A binder for this site has to cover a long, partly hydrophobic surface while satisfying the polar groups scattered along it. The site lies on the Tyr recombinase domain of the tyrosine recombinase Tlet_1492 from Pseudothermotoga lettingae, and runs from strands and loops to a group of helices rich in aromatic and aliphatic side chains.

Target sequence: RIPDFLLPSEIQKLLEFSMKNQRDYLMLSLLYFCGLRVSELCNLRVEDLSFSPAFVKITMGKGKKDRIVPLTSKLAEKLENYITSCGKSPEDYLFGSQIKIHPSTVFRIVRKYTMMCGIKKRIHPHTLRHTFATHLLQKGVNIRVVQDLLGHSNLSTTSVYLHVVDQEKFDAIN

Starting sequence of the 75-residue minibinder: QNLNLSKEEQKNLVIFIKQSSNAPEDISYDDASKRYLKFRQIQLDLKKLEHSLLGGSQQDLDDSEAKAKRKMKKQ

Modelled complex:
Amino acid sequence: RIPDFLLPSEIQKLLEFSMKNQRDYLMLSLLYFCGLRVSELCNLRVEDLSFSPAFVKITMGKGKKDRIVPLTSKLAEKLENYITSCGKSPEDYLFGSQIKIHPSTVFRIVRKYTMMCGIKKRIHPHTLRHTFATHLLQKGVNIRVVQDLLGHSNLSTTSVYLHVVDQEKFDAIN
Amino acid sequence: QNLNLSKEEQKNLVIFIKQSSNAPEDISYDDASKRYLKFRQIQLDLKKLEHSLLGGSQQDLDDSEAKAKRKMKKQ
Repeated sequence: RIPDFLLPSEIQKLLEFSMKNQRDYLMLSLLYFCGLRVSELCNLRVEDLSFSPAFVKITMGKGKKDRIVPLTSKLAEKLENYITSCGKSPEDYLFGSQIKIHPSTVFRIVRKYTMMCGIKKRIHPHTLRHTFATHLLQKGVNIRVVQDLLGHSNLSTTSVYLHVVDQEKFDAIN
Repeated sequence: QNLNLSKEEQKNLVIFIKQSSNAPEDISYDDASKRYLKFRQIQLDLKKLEHSLLGGSQQDLDDSEAKAKRKMKKQ
């Protein structure tokens, strides 16, 4: 079974509807443009962000090395503005206060904008991460690069995305 | 492929490698440059994706390229 993912028009709409809420937009943008897991998003601290050069460092958990996900200058600027407007310190959680936001908040925000956009598909935060992986593969990004960005330890998950991309290339050409 | 980095890019390379916990401590300049260039290529790929979704039309990119070409060809 092929994993659910969004069309470019659907993700565009989701992001556009969220733009009036600075926090919600940044949460959705990090889930999509950085392919973060919900736990990774909730655990982010301000100090995990670099703005020159622009990237986010993701802690991979016990006994694993961190991974680096690049940020576009545009997304980095929006993150920096948010941090400044909230008066956050480097040790603060990016989202939340003295305690991090609960994962259920992330699920609720994704559901909120899914409903506002009229998207009929069942969308979860990991759907945005899957959509990111699929869109990068469709643009010809090397599968091992996508795996590294997502922090996949199991090649079988990434291989499923590659199969979807190959079928779409076949359909497009012939 | 490495050695045409500007002084600004060399500074960013150093910052990138020092902040990256997955680089060996004794990494060579050549290997550090390869990691940094890969990082920049991915950043460019993300910028193209972002532009296609949020940053407007392909027309704006084409117009910028056309302006650069006219500037070079002008007398």

The binder's first helix lies against the target's Pro53 and Phe55, while its second runs past Pro70 toward Tyr32 and Phe33. All structures and binding effects here are computed; none of these binders has been made or assayed. Each step mutates the running best, which at first is the starting design.

## Step 1: Position 19

Q19F leaves predicted affinity about the same. Gln19, in the binder's first helix, hydrogen-bonds to the target's Ser50 and rests against Phe55. Phenylalanine gives up the hydrogen bond but reaches the target's Lys57 as well as Phe55, apparently an even trade. The mutation is not kept.

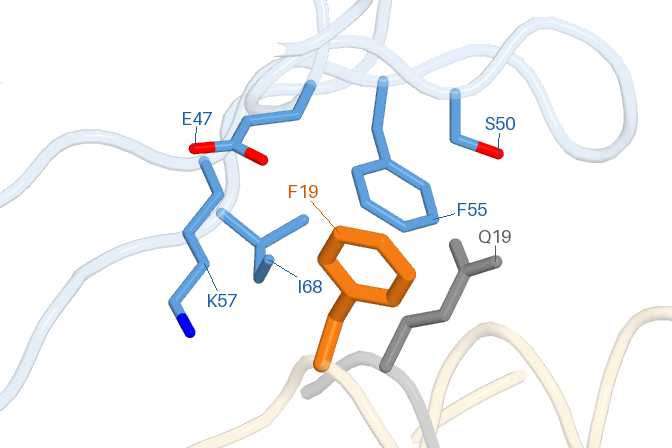
Q19F, with the old side chain in gray, the new one in orange, and target residues including Ser50, Phe55 and Lys57 in blue. Only one of the repeated predictions is pictured each time, with dashes for its possible hydrogen bonds; only those that persist from model to model count as bonds in the text.

## Step 2: Positions 22, 39 and 50

With N22R/F39L/E50W, predicted affinity decreases sharply. Beforehand, the binder's Asn22 meets the target's Lys65, Phe39 sits among the target's Pro53, Phe55, Ile68 and Pro70, and Glu50 hydrogen-bonds to the target's Thr72. The variant cannot be placed reliably, so its contacts are unknown. Shrinking a well-surrounded ring or replacing a carboxylate with a bulky indole could each be costly. The starting design stays.

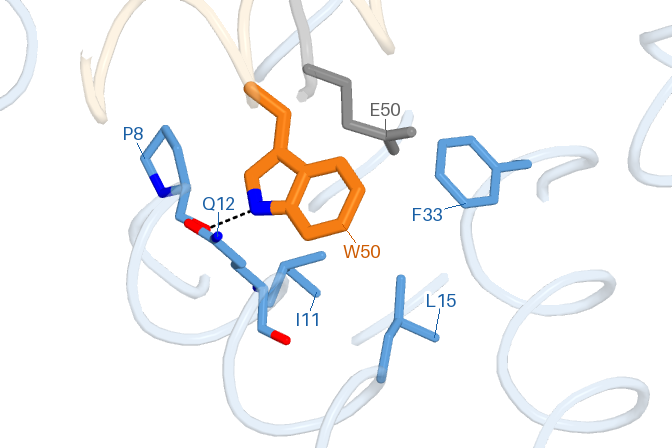
E50W, with the old binder laid onto the new pose, near the target's Pro8, Ile11, Gln12, Leu15 and Phe33.

## Step 3: Position 49

L49M makes no appreciable difference to predicted affinity. Leu49, in the binder's second helix, touches the target's Tyr32, Phe33, Phe132 and Lys139. Methionine exchanges the two phenylalanines for the target's Leu136, which suggests that this patch accepts more than one nonpolar shape. Leucine is retained.

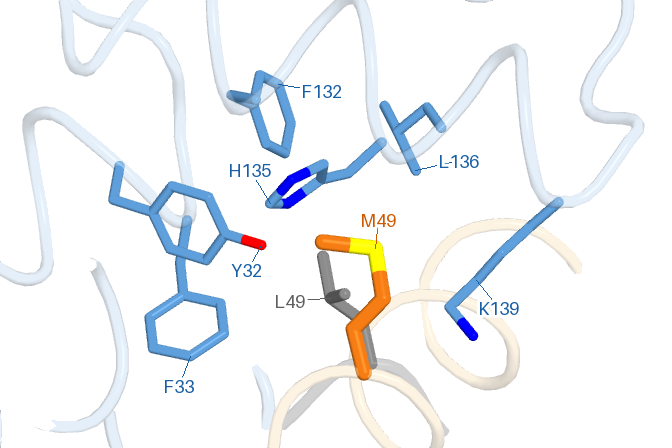
L49M among the target's Tyr32, Phe33, Phe132, Leu136 and Lys139.

## Step 4: Positions 8, 14 and 19

Predicted affinity increases with E8K/V14G/Q19N, and this first-helix variant becomes the running best. Lys8 grazes the target's Ser52, where glutamate had no lasting contact, and position 14 stays off the interface. Asn19 keeps the target's Phe55 but loses the Ser50 hydrogen bond.

Elsewhere, the binder's Asn12 gains a hydrogen bond to Ser52, and its Lys38 loses a salt bridge with the target's Asp148. Both shifts also occur in steps 1 and 3, so the contacts offer no clear explanation.

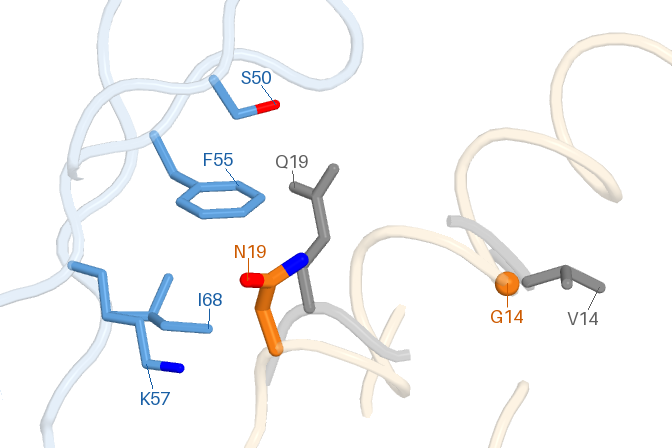
Q19N and V14G, shown with the target's Ser50, Phe55, Lys57 and Ile68.

## Step 5: Positions 12, 19, 49 and 50

N12H/N19W/L49M/E50M brings a large decrease in predicted affinity and is dropped. His12 preserves the hydrogen bond to the target's Ser52, Trp19 spreads from the target's Phe55 onto neighboring residues, and Met49 repeats a mutation that is neutral alone. Met50 still touches the target's Phe33 and Thr72, but loses the Thr72 hydrogen bond and the contact with Lys74. Removing that carboxylate is a plausible cause, though it is not isolated.

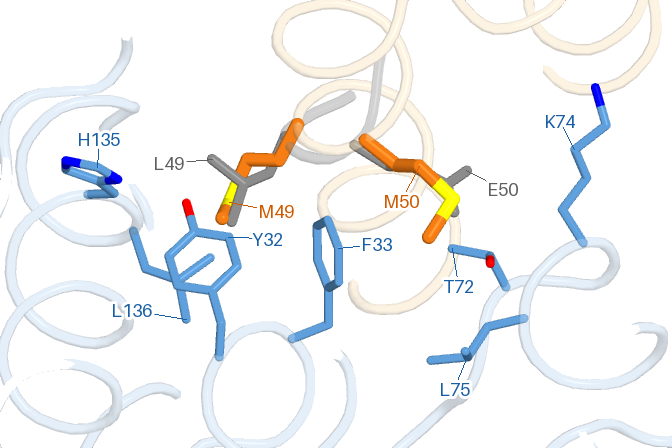
L49M and E50M beside the target's Tyr32, Phe33, Thr72, Lys74 and Leu136.

## Step 6: Positions 22 and 53

N22D/L53I increases predicted affinity slightly, and both mutations are carried forward. In the binder's loop, Asp22 makes fuller contact than asparagine with the target's Lys65, whose charge it complements. Ile53 keeps leucine's contacts with the target's Pro8, Ile11, Tyr32 and Phe33, while a backbone hydrogen bond to Gln12 gives way to simple packing. Either mutation could supply the gain.

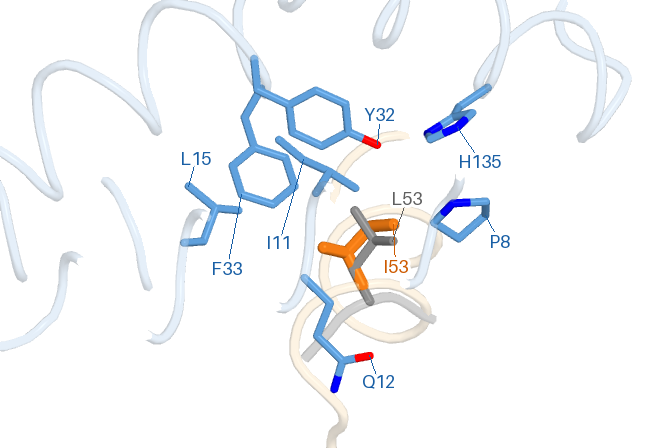
L53I among the target's Pro8, Ile11, Gln12, Tyr32 and Phe33.

## Step 7: Positions 3, 42, 71 and 73

L3Y/I42T/K71M/K73R gives an increase in predicted affinity and a new running best. Only position 42, in the second helix, is at the interface, where threonine meets the target's Pro70, Val145 and Leu149 just as isoleucine does. Both side chains are beta-branched, which may preserve the fit, but unchanged contacts do not explain the gain.

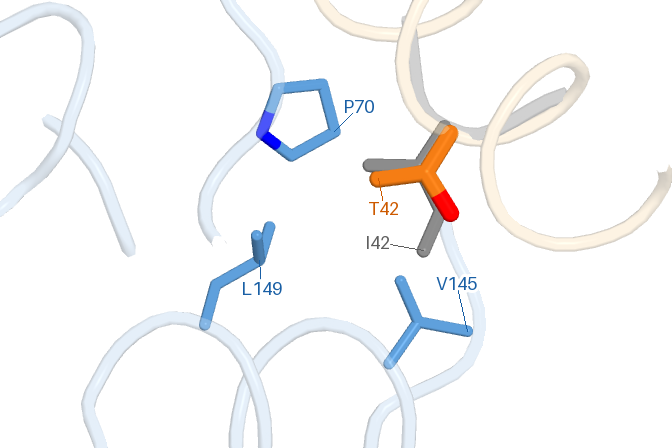
I42T against the target's Pro70, Val145 and Leu149.

## Step 8: Position 13

Predicted affinity holds steady with L13M. Neither side chain at this first-helix position engages the target, so a swap between similar nonpolar residues presumably has little to alter. Leucine stays.

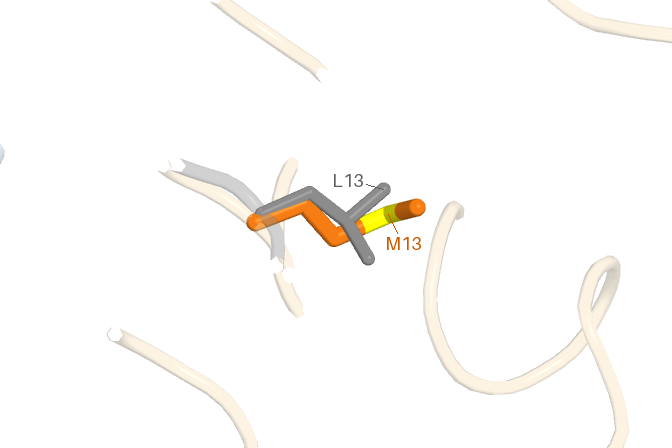
L13M, with no target residue close enough to be drawn.

## Step 9: Positions 25 and 43

E25K/Q43N decreases predicted affinity and is set aside. The binder's Gln43 lies against the target's Pro70 and hydrogen-bonds to the backbone of Leu71. Asparagine, one methylene shorter, keeps the proline contact but loses the bond. Insufficient reach is a likely reason, although the charge reversal at loop position 25, outside the interface, may contribute.

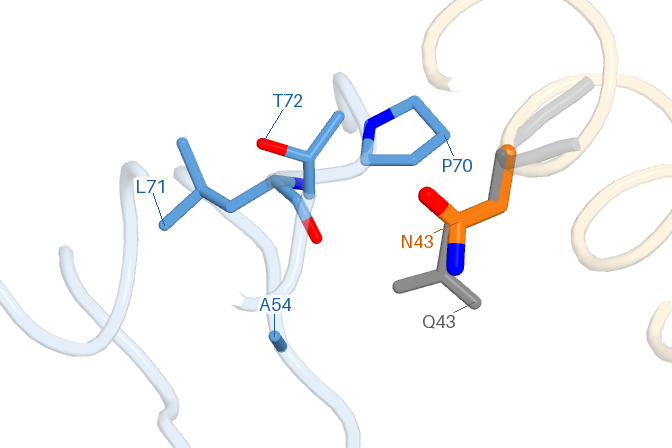
Q43N near the target's Ala54, Pro70, Leu71 and Thr72.

## Step 10: Positions 19, 20, 50 and 51

After N19Q/S20E/E50A/H51N, predicted affinity decreases steeply, and the running best stands. Gln19 keeps asparagine's contacts, Glu20 loses serine's faint touch on the target's Ile68, and position 51 remains unengaged. Ala50 retains only the target's Phe33, giving up Thr72 and Lys74. A new salt bridge from the binder's Asp22 to Lys65 does not compensate. As in steps 2 and 5, a large loss accompanies the removal of Glu50, which implicates it without isolating it.

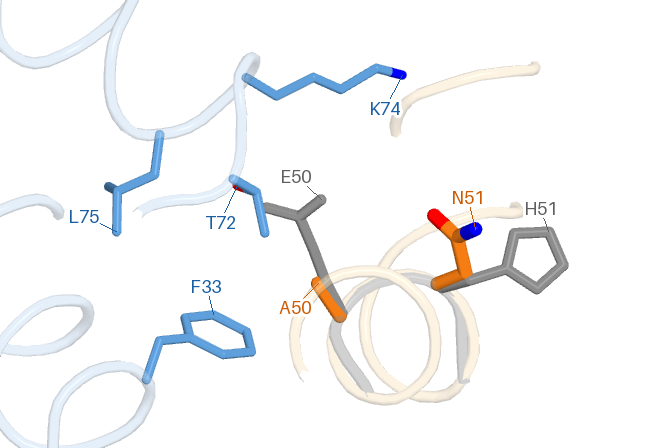
E50A and H51N, shown with the target's Phe33, Thr72, Lys74 and Leu75.

## Step 11: Position 12

N12V on its own decreases predicted affinity. Valine still rests against the target's Pro53, but its side chain cannot hydrogen-bond to Ser52. The binder's Ser21 also loses a bond to the backbone of the target's Asp66. The Ser52 loop appears to prefer a polar partner, and Asn12 is kept.

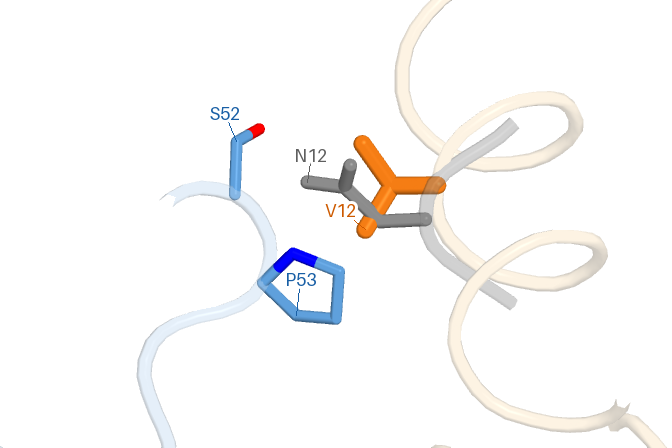
N12V beside the target's Ser52 and Pro53.

## Step 12: Positions 20, 59 and 61

Predicted affinity decreases with S20E/Q59E/L61I, so none is adopted. Glu20, like serine, only brushes the target's Ile68, and positions 59 and 61 lie in the third helix without lasting target contacts. The binder even gains interactions, including the salt bridge from its Asp22 to Lys65. The contacts do not account for the loss, though added negative charge might.

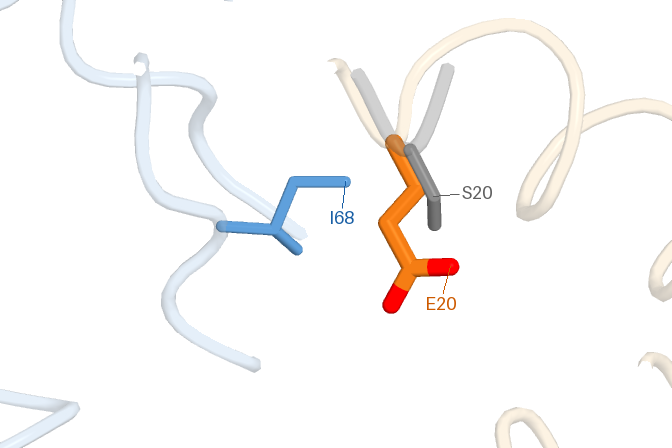
S20E near the target's Ile68.

## Step 13: Position 59

Q59D produces a decrease in predicted affinity and is discarded. Neither residue engages the target, and the salt bridge from the binder's Asp22 again appears without an overall benefit. Together with step 12, this suggests that an acidic side chain is unfavorable at position 59, for reasons the interface does not reveal.

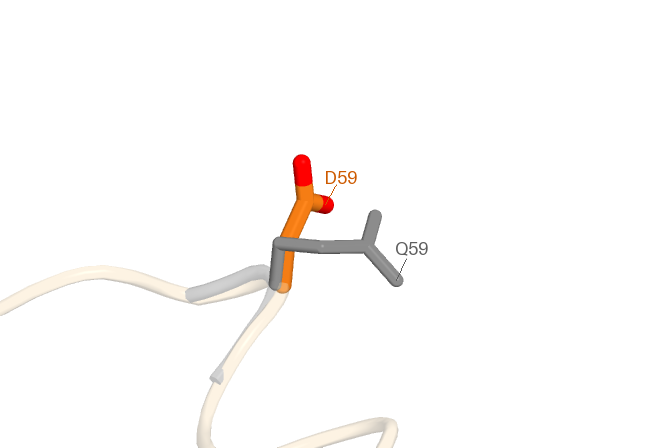
Q59D, with no target residue near enough to appear.

## Step 14: Positions 19 and 22

With N19W/D22K, predicted affinity decreases slightly. Trp19 keeps the contact with the target's Phe55 and the backbone hydrogen bond to Lys57, and adds the target's Asp48, Leu49 and Ser50. Lys22 loses aspartate's contact with the target's Lys65, which now lies close to the binder's Arg35. Repulsion between like charges may outweigh any benefit from the larger ring. Neither mutation is kept.

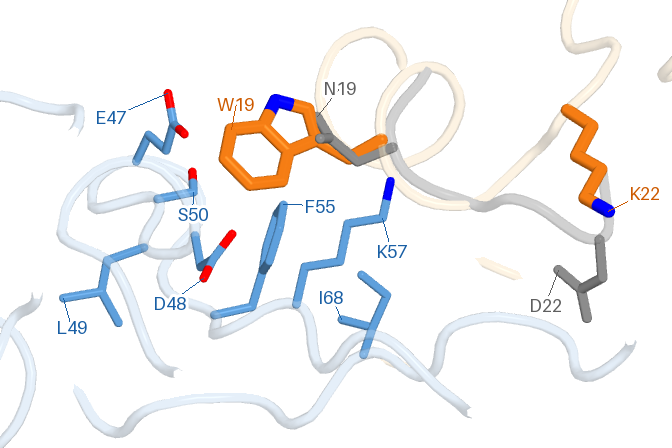
N19W and D22K, shown with the target's Asp48, Leu49, Ser50, Phe55 and Lys57.

## Step 15: Position 53

I53Q leaves predicted affinity essentially unchanged. Glutamine gives up isoleucine's contacts with the target's Pro8, Ile11 and Phe33, but hydrogen-bonds to Tyr32 and makes a backbone hydrogen bond with Gln12. Polar bonding seems able to replace nonpolar contact at this end of the second helix. Ile53 remains.

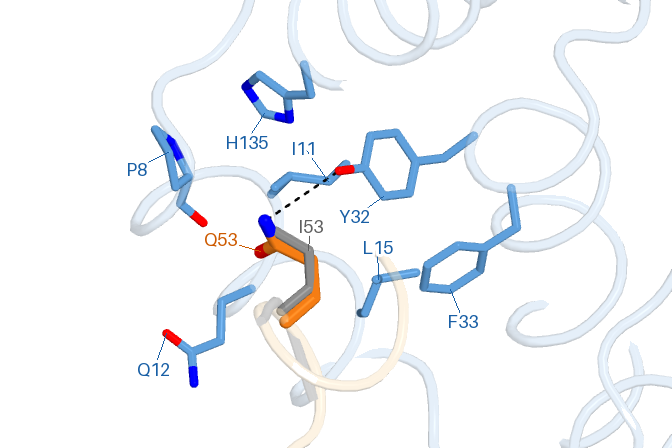
I53Q among the target's Pro8, Ile11, Gln12, Tyr32 and Phe33.

## Step 16: Position 68

A68L yields a slight increase in predicted affinity and is kept. Neither alanine nor leucine at this third-helix position has a lasting contact with the target. The larger side chain might support the binder's own fold, but that is conjecture.

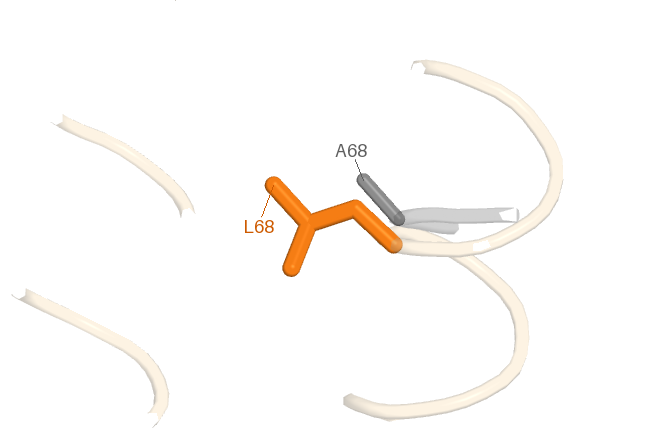
A68L, with no target residue within drawing range.

## What the target asks of a binder

The best design overall combines E8K/V14G/Q19N, N22D/L53I, L3Y/I42T/K71M/K73R and A68L. Its predicted affinity is far higher than that of the start, and its interface is modelled with confidence.

Final sequence: QNYNLSKKEQKNLGIFIKNSSDAPEDISYDDASKRYLKFRQTQLDLKKLEHSILGGSQQDLDDSEAKLKRMMRKQ

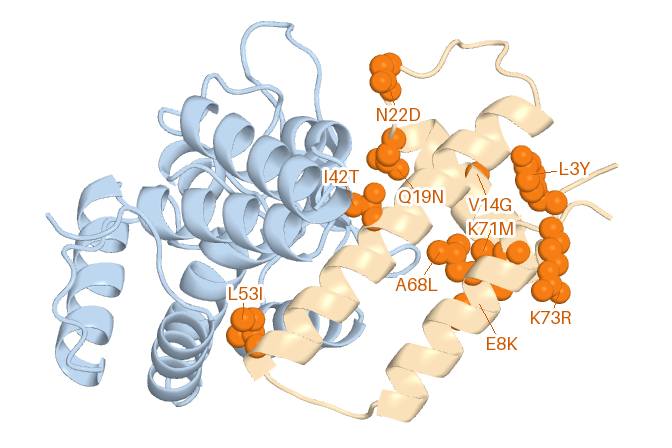
The final complex, with the target in pale blue, the binder in pale orange, and side chains that differ from the start as orange spheres.

The predictions favor a largely nonpolar face built from two helices. The binder's Ile15, Phe16 and Phe39 cover the target's Pro53, Phe55, Ile68 and Pro70. Further along, the binder's Leu46, Leu49, Ile53 and Leu54 cover the region around the target's Tyr32, Phe33 and Phe132. There is some latitude: position 42 accepts isoleucine or threonine, position 49 leucine or methionine, and position 53 leucine, isoleucine or a hydrogen-bonding glutamine.

Along that face, the predictions favor polar side chains long enough to reach their partners: Asn12 for the target's Ser52, Gln43 for its Leu71 backbone, and Glu50 for its Thr72 and Lys74. Of these, only Asn12 is supported by a single mutation. The final model also pairs the binder's Lys38 with the target's Asp148, and aspartate appears preferable to a basic residue at position 22.

The changes to avoid, on these predictions, are replacing Glu50, shortening Gln43, making position 12 nonpolar and placing an acid at position 59. An aromatic ring at position 19 widens the contact without any evident gain in predicted affinity, so a compact amide is enough there.